Side-chain edits to an antibody Fv against a flatworm TPR-domain protein

The site on this TPR_REGION domain-containing protein from Platyhelminthes is largely helical, with nonpolar side chains lying beside polar and acidic ones. A binder must cover the greasy surface without stranding polar groups that would otherwise bond to water.

Target: MGRFTIAAKHHMTIAEIYETVLGDMNEAVRHYEQAADYYKGEESNSSAMKCQLMVAQLSAQAGQYDKAAHIFEEAGNYAMDNKLLKYGAKDHFFKATICHFCVDIINGQKALQSYMEAFPMFADSRECALMKKLSEALEQENVEAFTSAVQDYDTITRLDPWITSLLLKLKKTMADEEDIT

Starting Fv: VH: DVQLQESGPSLVKPSQTLSLTCSVTGDSVSRLSWSWIRKFPGNRLEYMGYVSFTLRLQYNPSLKSRISITRDTSKNQYYLDLNSVTTEDTATYYCANAAGDYWGQGTLVTVSA VL: DIVLTQSPATLSVTPGNSVSLSCRASQSVDKFLHWYQQKSHESPRLLIKYASERVSGIPSRFRGRGRGTRFRLSINSVETEDFGMYFCQQIYSPNLTFGGGTKLEIK

Co-folded model of the target and the binder:
């Protein structure tokens, strides 16, 4: 029983070294995944989830948006049915939605609608309202509307830097089409 | 091809804030983790802290209440702020990537009245 | 906090002879130990990463070994350009630390 926890903590330590000092995203993800597997073997679901959320964040930063979206979606689905965790579910669905939009606009719009139907607390959230505004801005290729919506949200609720980085990448998909030829 | 260069004051008065800039060329500051190291008289190296490429911060506990490391992607720079300096903060300050592959040439900062 | 103890503090050697420098960690750092060289008025230069992996461009006379708490840096047939300070650094703990250094000087 304790052997899996020891192995999980070892892989967590290695993953953090790769994420921070060594700056190796792929190795960090690999070790967080190993830690999650060992925590699941100990039935330590809270610790396993923490590792998986790190995998999702790092995968998104590495451009693996589909992988990240599914992990955040699973976290949201798990959390929304848990009385102690349900208030965190909207944040997981928010992150999943952003990742789906980074795949493509249609995928993001389908995900947004699905999450609104699955979890009314998300549908009523400021996060969902932001994603609706961003969806509309992307459809209209309206860079100013996109920027204003993000700034308005960030003024009240500060966005994590890695989320801001993803939103900037998404905004760039509208601006980069100025003229390639 | 990555090159680092420290810039900032060479003389700071006690109780002031020491502010240094590291300018990065040859790669994006967002791709790597970045650190500050200092060398005291007597050849002792002290790791001050880093900002990771995922924007996690780690500070030497002896400096924790006084140190700040920040990054600016648009200028391709990162920064050191060290508050409330004393003469014991006199050292040569280096910027480096956290993995230790790339170092600036170092800048001597003297803390004196 | 992981304390790195380097010995000897000073090592005097005639060029052409071989030397071995020691770094001992207060607790295991696995393979996550680096070796640096620093000559007068220069920045530290990474020689060995992960205890034993020579950085590209470092002469084969430099060899690192060890794992856990005990590490050594060997320099076979010391050249005049090798004199200076040598530091070990652990990157296992988030609070990265350096050893106190070994001064390699001409005998």
């Amino acid at each position: 029983m304790g052997r899996f926890t020891i192995a999980a903590k070892h892989h967590m330590t290695i993953a953090e070294i790769y994420e921070t000092v060594l700056g190796d995203m792929n190795e960090a993800v690999r070790h967080y995944e190993q830690a999650a597997d060992y925590y699941k073997g100990e039935e330590s679901n809270s610790s396993a989830m923490k590792c998986q959320l790190m995998v999702a964040q790092l995968s998104a930063q590495a451009g693996q948006y589909d992988k990240a979206a599914h992990i955040f979606e699973e976290a949201g689905n798990y959390a929304m049915d848990n009385k102690l965790l349900k208030y965190g579910a909207k944040d997981h669905f928010f992150k999943a939605t952003i990742c789906h939009f980074c795949v493509d606009i249609i995928n993001g719009q389908k995900a947004l609608q699905s999450y609104m139907e699955a979890f009314p607390m998300f549908a009523d959230s400021r996060e969902c309202a932001l994603m609706k505004k961003l969806s509309e801005a992307l459809e209209q290729e309206n860079v100013e509307a996109f920027t204003s919506a993000v700034q308005d949200y960030d003024t009240i609720t500060r966005l994590d830097p890695w989320i801001t980085s993803l939103l900037l990448k998404l905004k760039k998909t509208m601006a980069d089409e100025e003229d390639i030829t | 091809d990555v090159q680092l260069q420290e810039s900032g004051p060479s003389l700071v008065k006690p109780s002031q804030t020491l502010s240094l800039t590291c300018s990065v060329t040859g790669d994006s500051v967002s791709r790597l983790s970045w650190s500050w190291i200092r060398k005291f008289p007597g050849n002792r190296l002290e790791y001050m802290g880093y900002v990771s490429f995922t924007l996690r911060l780690q500070y030497n506990p002896s400096l924790k209440s006084r140190i700040s490391i920040t990054r600016d992607t648009s200028k391709n720079q990162y920064y050191l702020d060290l508050n409330s300096v004393t003469t014991e903060d006199t050292a040569t300050y280096y910027c480096a990537n956290a993995a230790g592959d790339y170092w600036g040439q170092g800048t001597l900062v003297t803390v004196s009245a | 906090d992981i304390v790195l103890t380097q010995s000897p503090a000073t090592l005097s050697v005639t060029p052409g002879n071989s030397v071995s420098l020691s770094c001992r960690a207060s607790q295991s750092v696995d393979k996550f130990l680096h070796w640096y060289q620093q000559k007068s008025h220069e920045s530290p230069r990474l020689l060995i990463k992960y205890a034993s992996e020579r950085v590209s461009g470092i002469p084969s006379r430099f060899r690192g070994r060890g794992r856990g708490t005990r590490f050594r840096l060997s320099i076979n047939s010391v050249e005049t350009e090798d004199f200076g300070m040598y530091f070990c650094q652990q990157i296992y703990s988030p609070n990265l630390t350096f050893g106190g250094g070994t001064k390699l000087e001409i005998k």

Binder residues are marked HC (heavy chain) or LC (light chain) and numbered sequentially along each chain; unmarked residues are the target's. Structures and effects alike are computed, not measured, each effect coming from a comparison of predicted interfaces. Every variant is made from, and judged against, the best design so far, called the reference.

1. The first variant has valine in place of LC Ile91, a CDR-L3 residue that packs against Ile17, Val21 and Leu22. It scores below the reference and is dropped. No reliable pose emerges, so its contacts are unknown, but the shorter side chain may underfill this nonpolar patch.

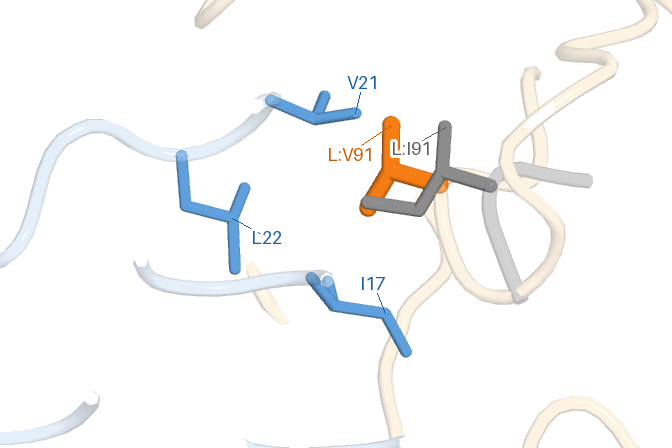
Valine in place of LC Ile91 near Ile17, Val21 and Leu22, with the old side chain gray, the new one orange and target residues blue. Only one of the repeated predictions is pictured each time, with dashes for its possible hydrogen bonds; the text follows the consensus of the predictions, so the two can differ.

2. HC Leu55, in CDR-H2, rests on Pro161. With phenylalanine in its place, computed binding goes up, and the variant becomes the reference. The ring keeps Pro161 and also reaches Trp162, probably gaining from the fit of a broad aromatic face against proline and indole rings.

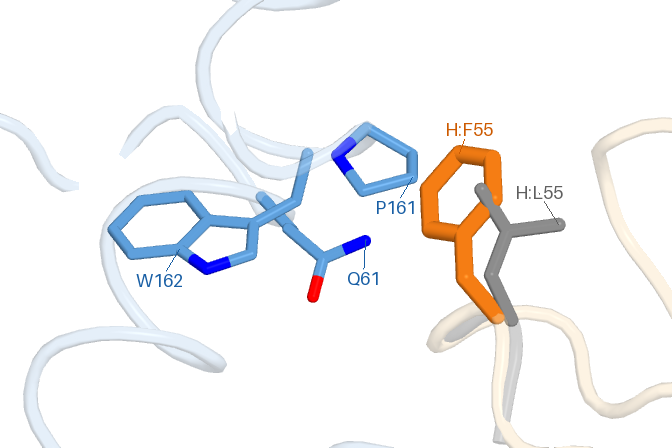
Phenylalanine in place of HC Leu55, with Gln61, Pro161 and Trp162.

3. Threonine in place of HC Arg56 alters a CDR-H2 residue that forms a salt bridge with Glu19. The edit is expected to reduce affinity sharply and is not kept. Threonine lies against Thr20, but it is short and uncharged, and the lost ion pair is the likely cost.

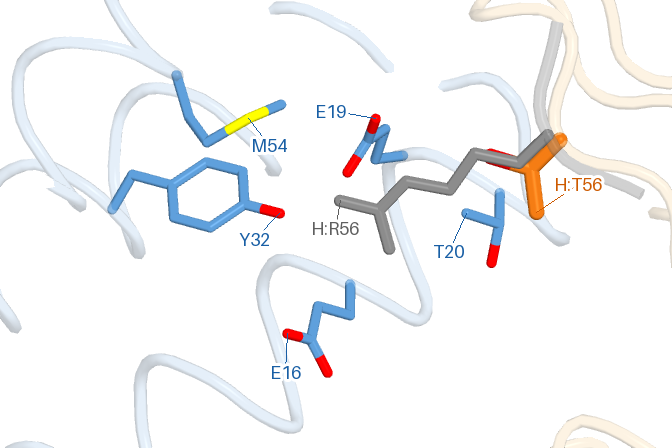
Threonine in place of HC Arg56, with Glu16, Glu19 and Thr20.

4. This variant carries tyrosine in place of HC Phe55, whose ring covers Pro161 and Trp162. It scores level with the reference, so phenylalanine stays. Tyrosine touches the same residues, suggesting that the ring does the work and the hydroxyl adds little.

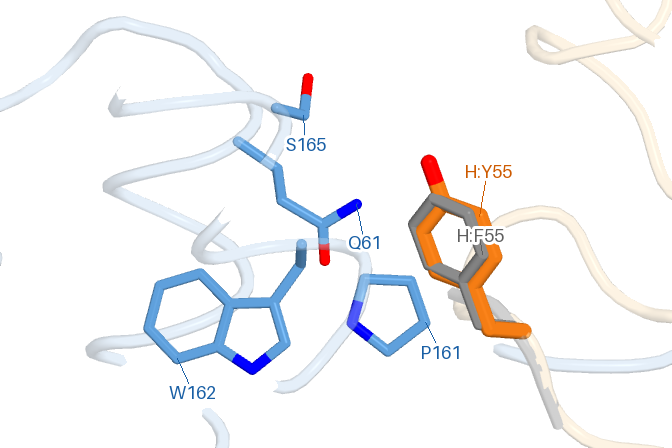
Tyrosine in place of HC Phe55, with Pro161, Trp162 and Ser165.

5. In CDR-H2, HC Phe53 contacts Glu19, Gly23, Met25 and Leu58. The variant with leucine in its place scores above the reference and succeeds it. Leucine retains only Gly23 and Met25, so the contacts do not explain the gain.

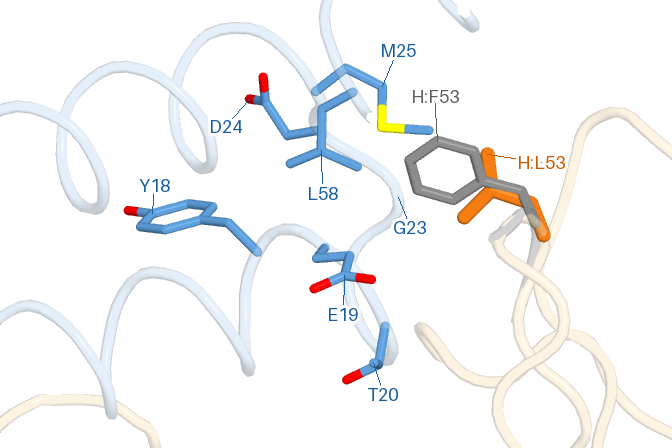
Leucine in place of HC Phe53, with Glu19, Gly23, Met25 and Leu58.

6. Leucine in place of HC Phe55 restores the starting residue where the ring meets Pro161 and Trp162. Computed binding goes down, and phenylalanine is retained. Leucine reaches only Pro161, and neighbouring HC Thr54 stops packing against Glu19. Together with variants 2 and 4, this suggests that the position benefits from a ring large enough to reach Trp162.

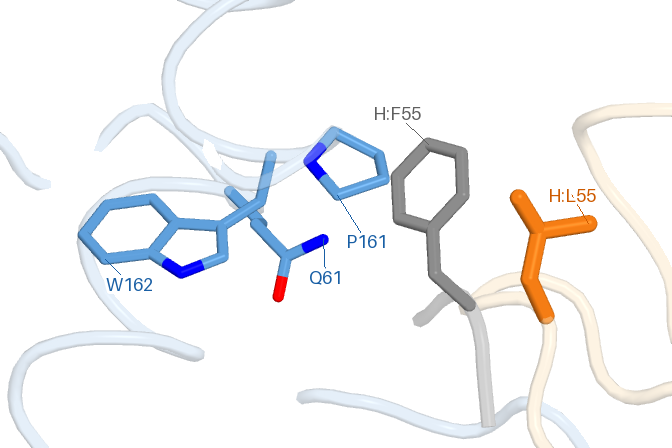
Leucine in place of HC Phe55, with Gln61, Pro161 and Trp162.

7. HC Thr54, also in CDR-H2, hydrogen-bonds to Glu19 and packs against it. With arginine in its place, the design scores far below the reference and is discarded. The variant cannot be placed on the target with confidence, so any reason is tentative. Although its charge complements glutamate, arginine may be too long for this spot, and HC Arg56 already supplies a counter-charge.

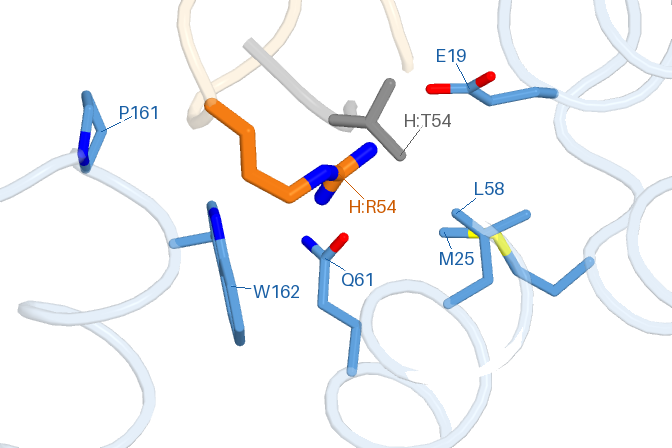
Arginine in place of HC Thr54, laid onto the reference's pose, with Glu19, Met25, Leu58 and Trp162.

8. The edit here is leucine in place of LC Tyr50, a CDR-L2 residue lying against Leu22. It is expected to enhance affinity and is carried forward, joining HC Leu53 and HC Phe55 in the reference. The partner is still Leu22, so the contacts alone give no explanation. A compact aliphatic group may simply fit that leucine better than a phenol does.

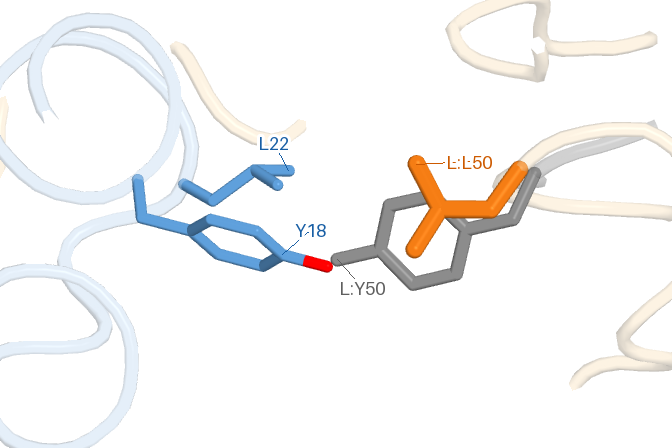
Leucine in place of LC Tyr50, with Tyr18 and Leu22.

9. LC Phe32, in CDR-L1, spans Ile14, Ile17 and Tyr18. With asparagine in its place, computed binding goes down steeply, and the reference stands. Only the Ile17 contact survives, and HC Tyr50 loses its hydrogen bond to Thr20. A small polar amide is probably a poor cover for this hydrophobic helix face.

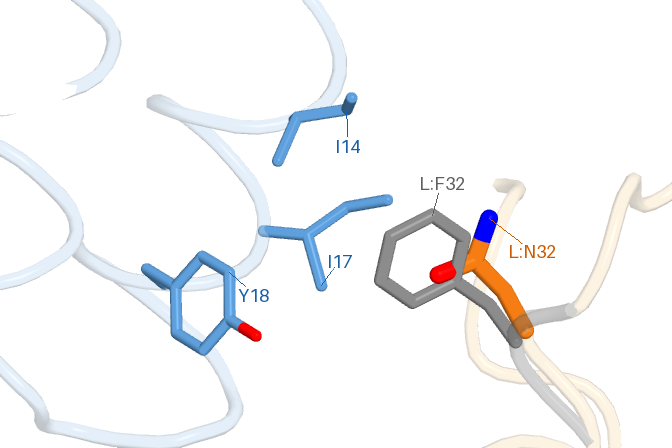
Asparagine in place of LC Phe32, with Ile14, Ile17 and Tyr18.

10. Proline in place of HC Ser33 changes a CDR-H1 residue that hydrogen-bonds to the backbone of Thr20. The variant scores far below the reference and is set aside. Proline packs against Thr20 and Gly23 but cannot donate a hydrogen bond. The unmet target backbone, perhaps along with strain in the binder loop, plausibly accounts for the loss.

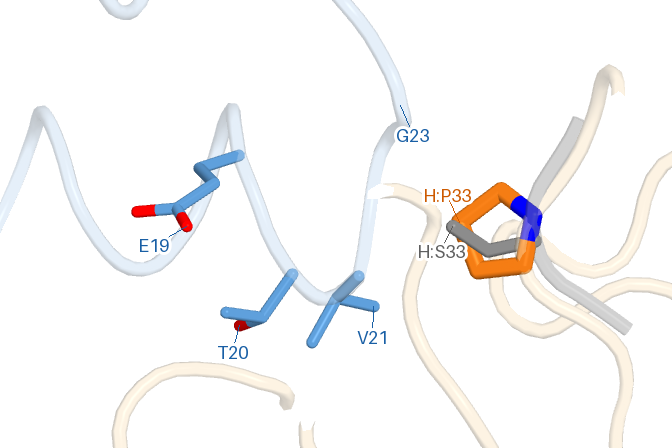
Proline in place of HC Ser33, with Thr20, Val21 and Gly23.

11. LC Asp30, in CDR-L1, has no consistent contact with the target. Glutamate in its place leaves computed binding essentially unchanged, and aspartate remains. The longer side chain touches His10 and hydrogen-bonds to it, but a bond at the edge of the site may barely repay the loss of water and flexibility.

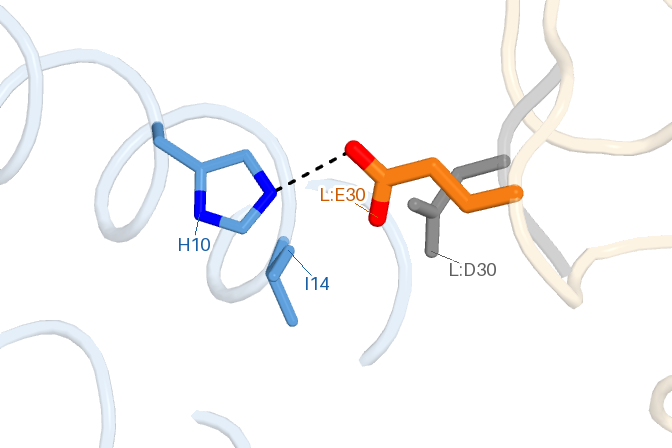
Glutamate in place of LC Asp30, with His10 and Ile14.

12. This variant has valine in place of HC Ala98, which sits against Val21 from CDR-H3. The edit is expected to reduce affinity and is not adopted. Valine still touches Val21, but HC Tyr50 loses both its bond to Thr20 and its contact with Val21, and HC Ala99 parts from Leu22. A new hydrogen bond from HC Arg56 to the target's Tyr32 does not compensate. The added bulk seems to displace closely fitted neighbours.

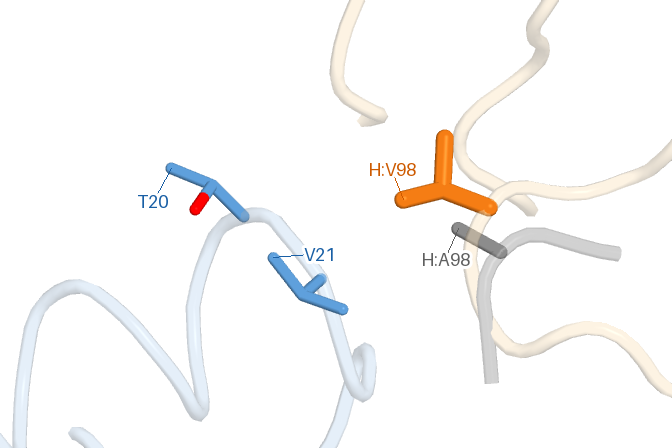
Valine in place of HC Ala98, with Thr20 and Val21.

13. HC Leu53 now packs against Met25, and its backbone hydrogen-bonds to Gln61. With phenylalanine back in its place, the design scores on a par with the reference, which keeps leucine. The ring preserves both interactions and adds Glu19, Gly23 and Leu58, to no net benefit. Leucine's advantage in variant 5 thus does not reappear and may be marginal or dependent on the LC edit made since.

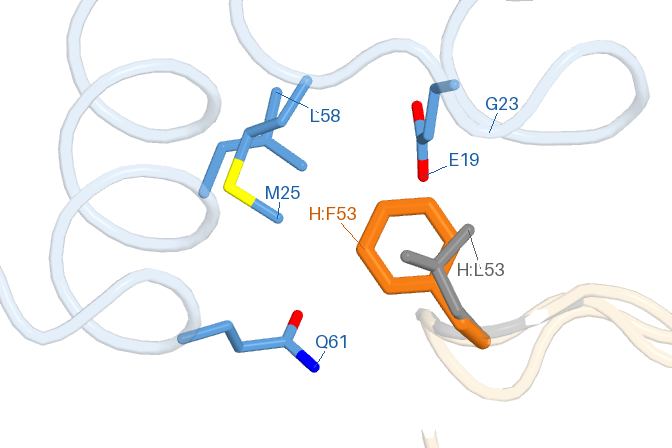
Phenylalanine in place of HC Leu53, with Glu19, Gly23, Met25, Leu58 and Gln61.

14. Leucine in place of HC Tyr50 edits a CDR-H2 residue that hydrogen-bonds to Thr20 and packs against Thr20 and Val21. Computed binding holds steady, and the reference is unchanged. Leucine only grazes the two residues, but HC Gln58 gains a hydrogen bond to Thr20, which may offset the missing tyrosine.

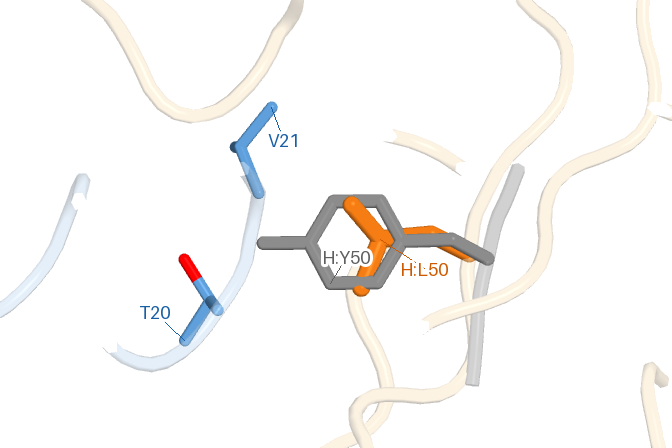
Leucine in place of HC Tyr50, with Thr20 and Val21.

The best design overall is variant 8, carrying HC Leu53, HC Phe55 and LC Leu50. It scores far above the starting Fv, and its interface is predicted with confidence.

Final Fv: VH: DVQLQESGPSLVKPSQTLSLTCSVTGDSVSRLSWSWIRKFPGNRLEYMGYVSLTFRLQYNPSLKSRISITRDTSKNQYYLDLNSVTTEDTATYYCANAAGDYWGQGTLVTVSA VL: DIVLTQSPATLSVTPGNSVSLSCRASQSVDKFLHWYQQKSHESPRLLIKLASERVSGIPSRFRGRGRGTRFRLSINSVETEDFGMYFCQQIYSPNLTFGGGTKLEIK

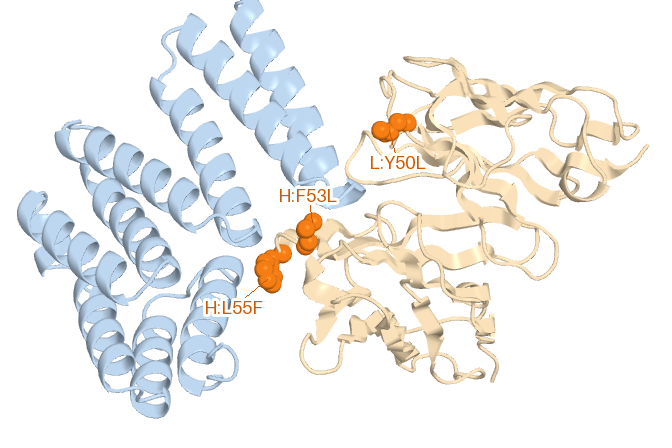
The whole final complex, with the target pale blue, the binder pale orange and side chains that differ from the start as orange spheres.

The predictions favor close nonpolar cover of the helix running from Ile14 to Leu22: a large hydrophobic ring at LC 32, isoleucine over valine at LC 91, leucine over tyrosine at LC 50, and a small alanine at HC 98. Against Pro161 and Trp162 they favor an aromatic ring at HC 55, either phenylalanine or tyrosine. The key polar positions appear to be HC Arg56 and HC Thr54, which engage Glu19, and HC Ser33, which bonds to the Thr20 backbone. HC 50, HC 53 and LC 30 are more tolerant of the alternatives tried. The changes to avoid are shrinking the hydrophobic cover at LC 32 or LC 91, crowding HC 54 or HC 98, and giving up the salt bridge or the serine's hydrogen bond.